# Mutating a minibinder against a bacterial SCP2 domain

The target was a bacterial SCP2 domain-containing protein. Its binding site was a largely hydrophobic, methionine-rich patch of helix, bordered by loops and a strand.

Target sequence: MTAQQIFQEKITERLKERADKILAINSIYEFKVTGEASGDSIWTLDLTQPGGKISQGSGGQAKCTVTISVNDLSDIVEKKLNPQMAFMSGKLKVVGDMGLALKLGNIL

Starting binder, 72 residues: GKVLYEGDIFSEEYSLYFKVKEEDGKFKIFRSVYDNKKKKELYKGDLFPEMSASDKELLNEFIKMLEEVKNQ

Modelled complex:
């Protein structure tokens, strides 16, 4: 899958399914997706609003920044890779708030 | 310092080592990651820059996650 398909289709659907848990997070994530032929892309997940808001690019407001390859992210959203194991092994590289890092399983 | 967790997590692709300790009112999480296929160390160092004593509940959640992954 492309990064755009992952965020616009899979993560968007996940945020709708888990709206109560997402609202409880009440924070902003930034994802840097690597490994695409078109180059790296940045995606902002603003969970401070009901239902969440996904936009392309950096707003500079994120408290948790995640770097992951498009292939590994595809594996996570397709249920082929456990997001906790991806975190433990370093496939998900996380910088910033630890509490937000631990809640990534609610998003992915 | 006091060691709160120390252990290995093995899979076909990676060999992981974690050490969680409390030192001078701070928590430290050390991680080592070895790539079994490439036979080389990928990462060695602290995960999340030094945590304070106020982060103890988050640290316990992290240790619980380590135990859950190990039992998979």

The binder met the site with its strands and its helix. Binder L16, F18, F48, F62 and M65 lay against a surface formed by target F87, M88, S89 and M98, while binder E13 made a salt bridge with target K91. Each mutant was built on, and compared with, the best design so far, the incumbent. All structures and outcomes here were computed from models of the interface, not measured.

## 1. L16I+M51F

L16I+M51F was predicted to bind about as well as the starting design, which remained the incumbent. On binder strand 2, isoleucine rested against target M88 and S89 just as leucine had. On strand 4, phenylalanine took over methionine's contact with target M98. Both swaps kept a hydrophobic side chain against the same partners.

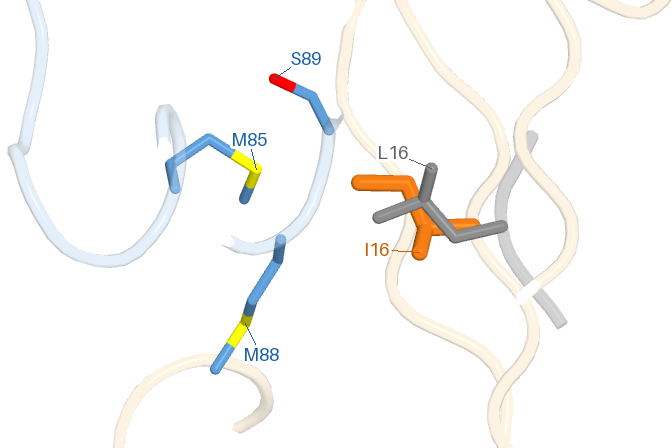
L16I near target M85, M88 and S89, with the old side chain gray, the new one orange and target residues blue. Here and below, any dashes link polar atoms that lie close in one sampled model; the discussion ignores those that don't recur across predictions.

## 2. M51F+L66V

M51F+L66V was predicted to bind more tightly and became the incumbent. Binder F51 again lay against target M98, and the smaller valine in the binder helix still reached target M88. An aromatic ring is a good partner for methionine, but the unchanged contacts did not explain the gain, and neither mutation was tested alone.

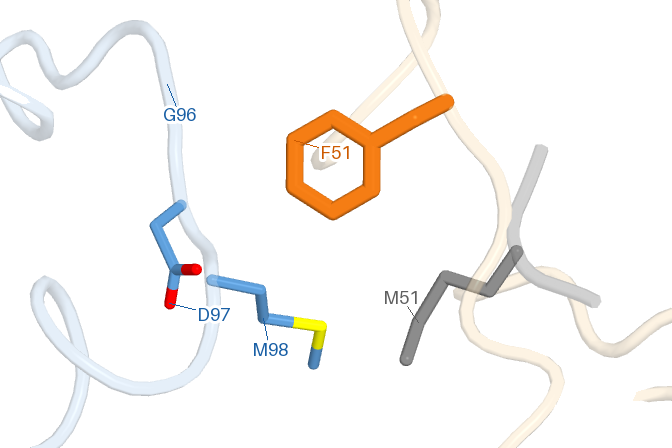
M51F near target G96, D97 and M98, with the old binder laid onto the new pose.

## 3. E13G+R31K

E13G+R31K underperformed in silico and was dropped. Glycine in the binder loop gave up the salt bridge to target K91. On strand 3, arginine had hydrogen-bonded to the backbone of target F87 and M88, whereas lysine, shorter and lacking the broad guanidinium group, only grazed M88. Either loss could have outweighed a new contact between binder Y14 and target M85.

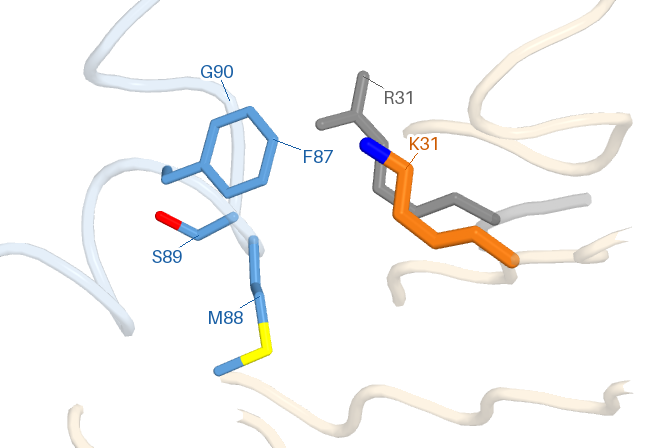
R31K near target F87, M88, S89 and G90.

## 4. R31Q+E61D

R31Q+E61D was predicted to bind far more weakly and was discarded. The model could not place it reliably on the target. Glutamine may have been too short to replace arginine's hydrogen bonds to the target backbone. Binder E61 had only brushed target L102, but aspartate is less favorable in a helix and could have contributed.

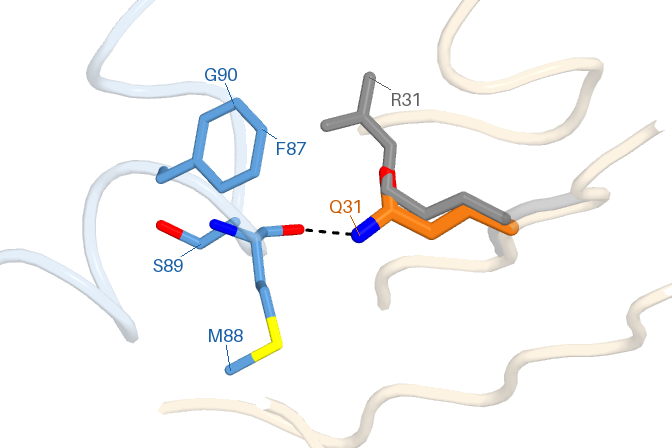
R31Q near target F87, M88, S89 and G90.

## 5. F18S+I29T

F18S+I29T fared far worse in silico than the incumbent and was not kept. Binder F18 on strand 2 had rested on target M88, and I29 on strand 3 on target M98. With small polar residues at both positions, no dependable binding arrangement emerged, plausibly because both methionines had lost hydrophobic cover.

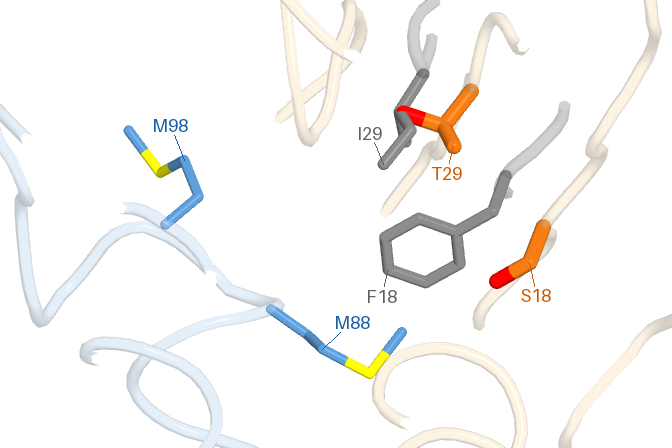
F18S and I29T with target M88 and M98.

## 6. L16D+E61F

L16D+E61F was predicted to bind much worse and was rejected. Its placement on the target was too uncertain to read contacts from. Binder L16 had nestled against target M85, M88 and S89, where a carboxylate would be costly to bury. That seemed the likelier cause, although the bulky ring introduced at position 61, near target L102, could not be excluded.

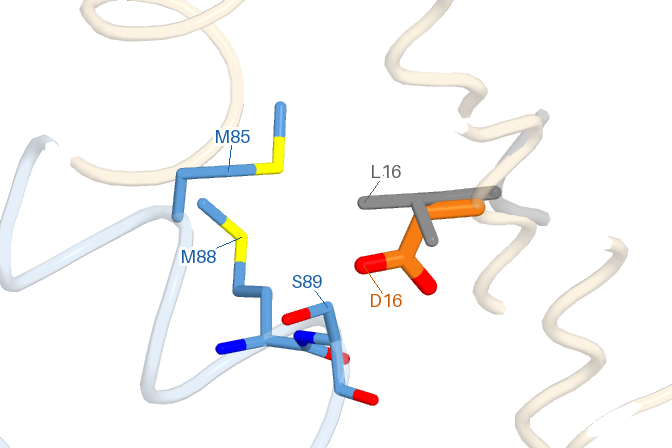
L16D near target M85, M88 and S89, with the mutant laid onto the earlier design's pose.

## 7. E12K+E41Y

E12K+E41Y outperformed the incumbent in silico and replaced it. Neither binder position, 12 in a loop or 41 on strand 4, touched the target consistently before or after. Elsewhere, binder L16, F48 and V66 lost contact with target S89, M98 and M88, respectively. The contacts therefore did not explain the improvement; removing negative charge may have acted indirectly.

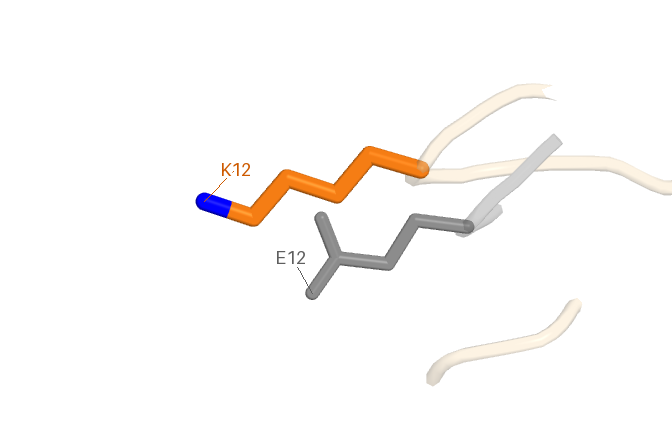
E12K, with no target residue close enough to be drawn.

## 8. F18W+Q72N

F18W+Q72N was predicted to bind far more weakly and went no further. Tryptophan, despite its size, scarcely met target M88, suggesting that it could not sit where phenylalanine had. At the binder's C-terminus, the shorter asparagine lost glutamine's hydrogen bond to target N82. The two effects could not be separated.

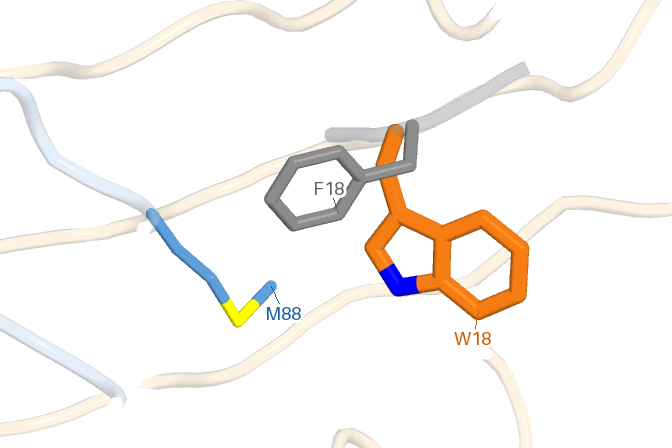
F18W near target M88.

## 9. F18P+E61A

F18P+E61A underperformed in silico, so the incumbent stood. Proline lost the contact that binder F18 had made with target M88, and its missing backbone NH generally suits a strand poorly. Alanine at 61 was as marginal to target L102 as glutamate had been, which pointed to position 18 without proving it responsible.

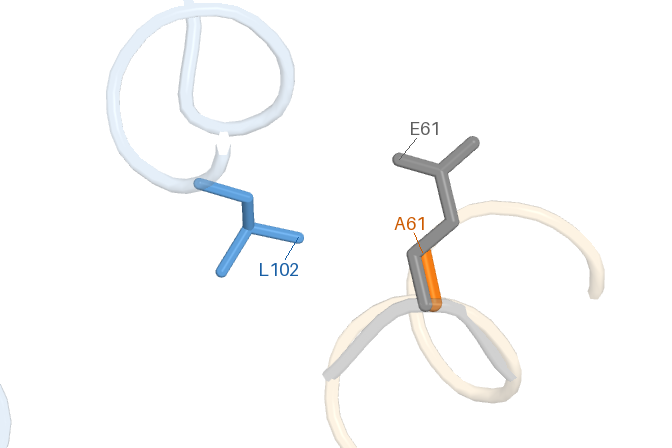
E61A near target L102.

## 10. F18M

F18M was predicted to bind far worse and was set aside. Methionine still lay against target M88, so the contacts alone did not account for the drop. This mutant did isolate binder position 18, however, and showed that hydrophobicity was not enough in the model. Phenylalanine's flat, rigid ring probably fitted M88, or supported neighboring binder residues, better than a flexible chain.

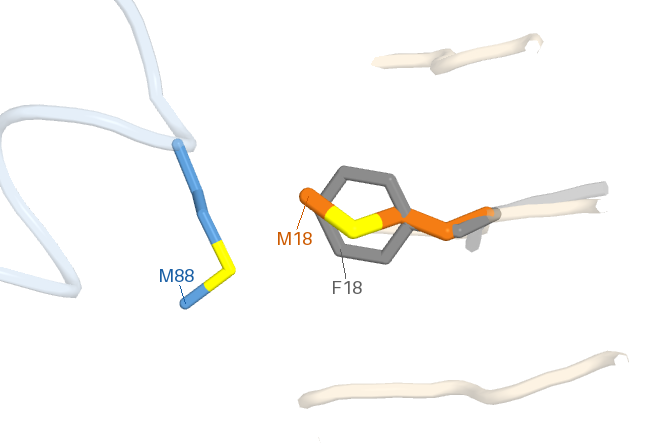
F18M near target M88.

## 11. P49E

P49E was predicted to bind far more tightly and became the incumbent. Proline on binder strand 4 had made no lasting contact, whereas glutamate lay against target F87 and M98. Binder I29 and F62 also picked up target M98, and L16 regained target S89, although Y14 lost a hydrogen bond to target K91. With nonpolar partners, glutamate probably contributed through its methylene groups, and removing proline may have let the strand settle.

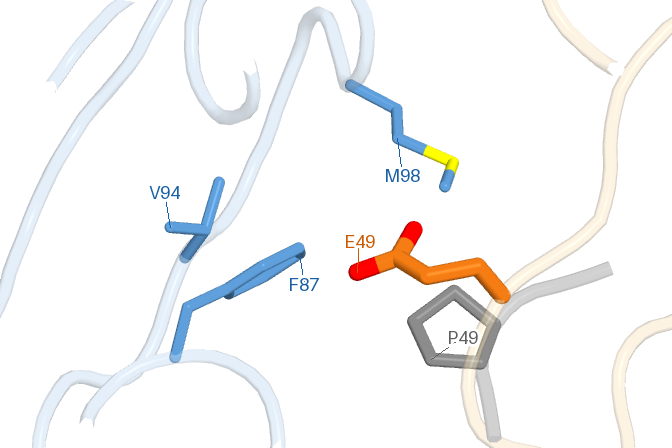
P49E near target F87, V94 and M98.

## 12. L58H

L58H was predicted to bind more weakly and was not carried forward. In the binder helix, histidine kept leucine's contact with target M98 and added L102. However, binder I29 and F51 came away from M98, and L16 from target S89. The more polar ring apparently unsettled the hydrophobic cluster around M98.

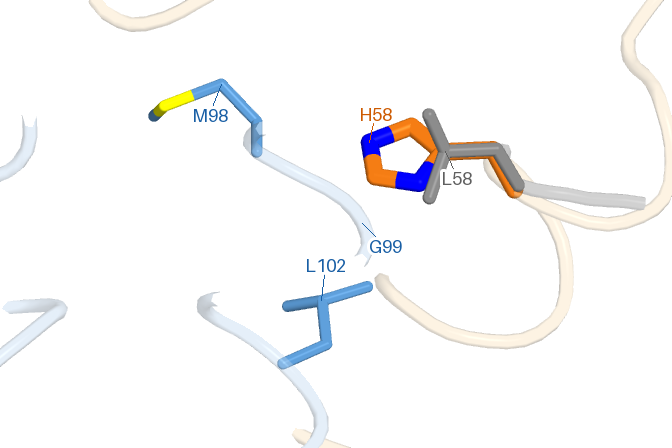
L58H near target M98, G99 and L102.

## 13. F48N

F48N underperformed by a wide margin in silico and was abandoned. Phenylalanine on binder strand 4 had leaned against target F87, while asparagine found no stable partner. Binder I29, E49 and L58 also lost target M98, suggesting that the ring both covered F87 and held the surrounding side chains in place.

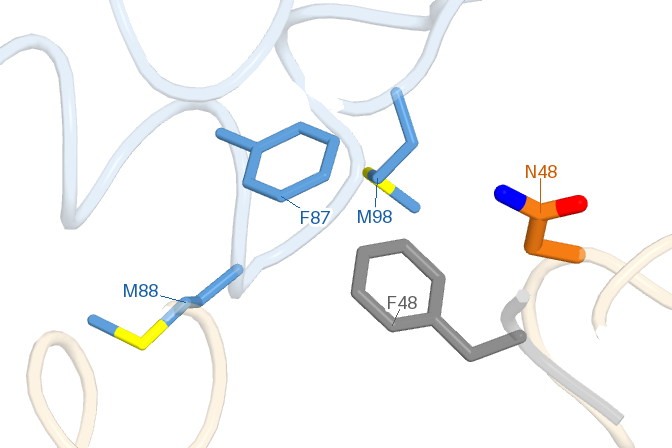
F48N near target F87, M88 and M98.

## 14. L16I

L16I was predicted to bind about equally well, and the incumbent kept its leucine. Both side chains touched target M85, M88 and S89. As the first mutant had suggested, this binder position accepted either branched aliphatic shape.

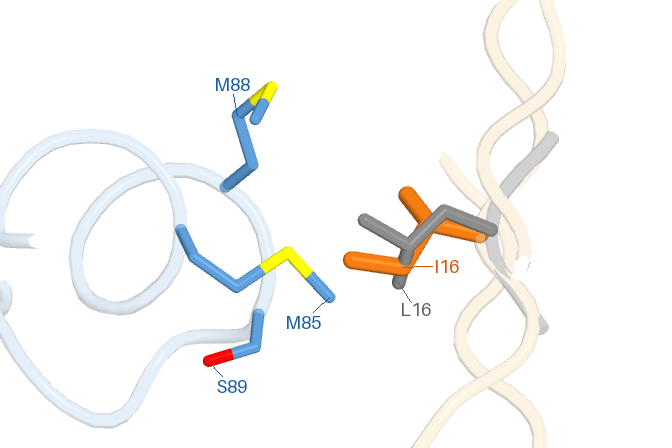
L16I near target M85, M88 and S89.

## 15. L16Y+F18L

L16Y+F18L was predicted to bind worse and was dropped. Tyrosine kept leucine's partners and added a hydrogen bond to the backbone of target M85, but leucine at 18 hardly reached target M88. Binder F48, F62 and V69 gained target M88, L102 and M85, respectively, while V33, M65 and V69 lost S89, F87 and M88. Losing the F18 ring was a plausible cause, though tyrosine's bulk may also have shifted the packing.

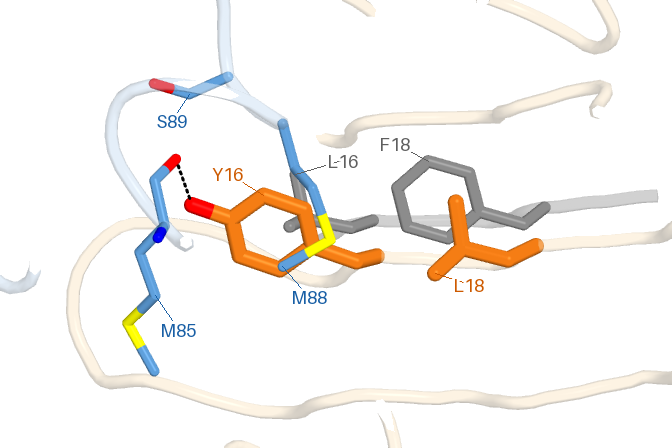
L16Y and F18L near target M85, M88 and S89.

## 16. I9W+E61V

I9W+E61V did far worse in silico and was discarded. Isoleucine on binder strand 1 had touched target M88, and the larger tryptophan did not maintain that contact. Valine at 61 did settle against target L102, but β-branched residues tend to weaken helices, so either mutation could have been costly.

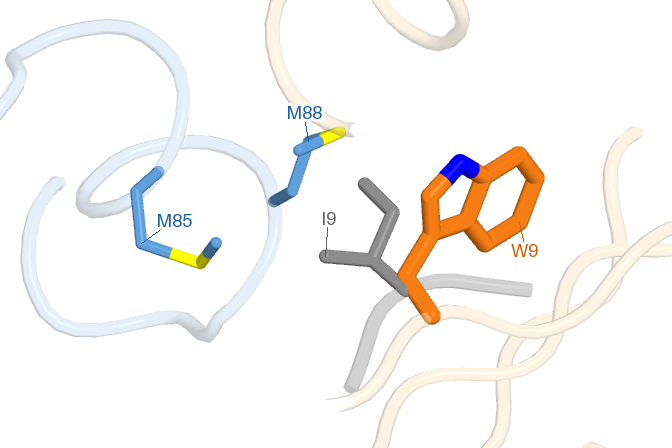
I9W near target M85 and M88.

## 17. E49R

E49R was predicted to bind about as tightly as the incumbent, which was retained. Arginine kept glutamate's contact with target M98, gave up F87 and hydrogen-bonded to the backbone of target V94 and G96. Binder F62 gained target L102, while I29 lost M98. Since reversing the charge mattered little, the benefit of P49E probably came from a long side chain, the removal of proline, or both.

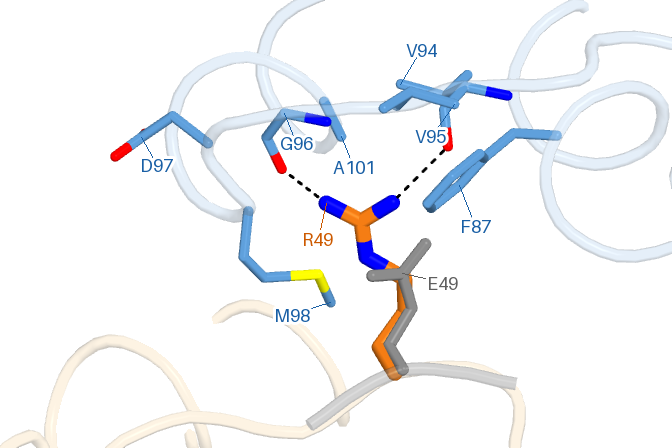
E49R near target F87, V94, V95, G96, D97, M98 and A101.

## The final design and what the target wants

The best design carried E12K+E41Y+P49E+M51F+L66V. It was predicted to bind far better than the starting design, with a confidently modelled interface.

Final sequence: GKVLYEGDIFSKEYSLYFKVKEEDGKFKIFRSVYDNKKKKYLYKGDLFEEFSASDKELLNEFIKMVEEVKNQ

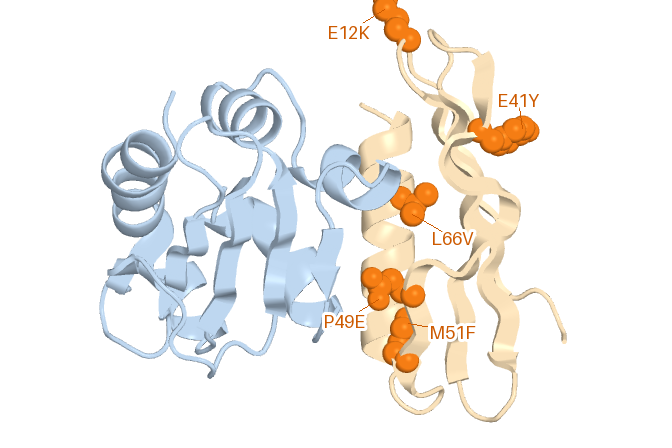
The whole final complex, with the target pale blue, the binder pale orange and side chains that differ from the start as orange spheres.

The predictions favored close hydrophobic cover over target F87, M88 and M98. Around M88 sat binder I9, L16, F18, M65 and V69. Position 16 accepted leucine or isoleucine, whereas every mutant that replaced F18 did worse. Against target F87, phenylalanine at binder position 48 was strongly preferred to asparagine. Around target M98, binder I29, F51, L58 and F62 formed a nonpolar cluster, and position 49 did well with a long side chain of either charge.

At the rim, the predictions favored keeping binder R31 on the target backbone, E13 paired with target K91 and Q72 bonded to target N82, though each was changed only alongside another mutation. They argued against proline at binder position 49, polar replacements at 48 and 58 and, less certainly, small polar residues at 16 and 29 or tryptophan at 9. An added contact was not enough when the surrounding packing suffered.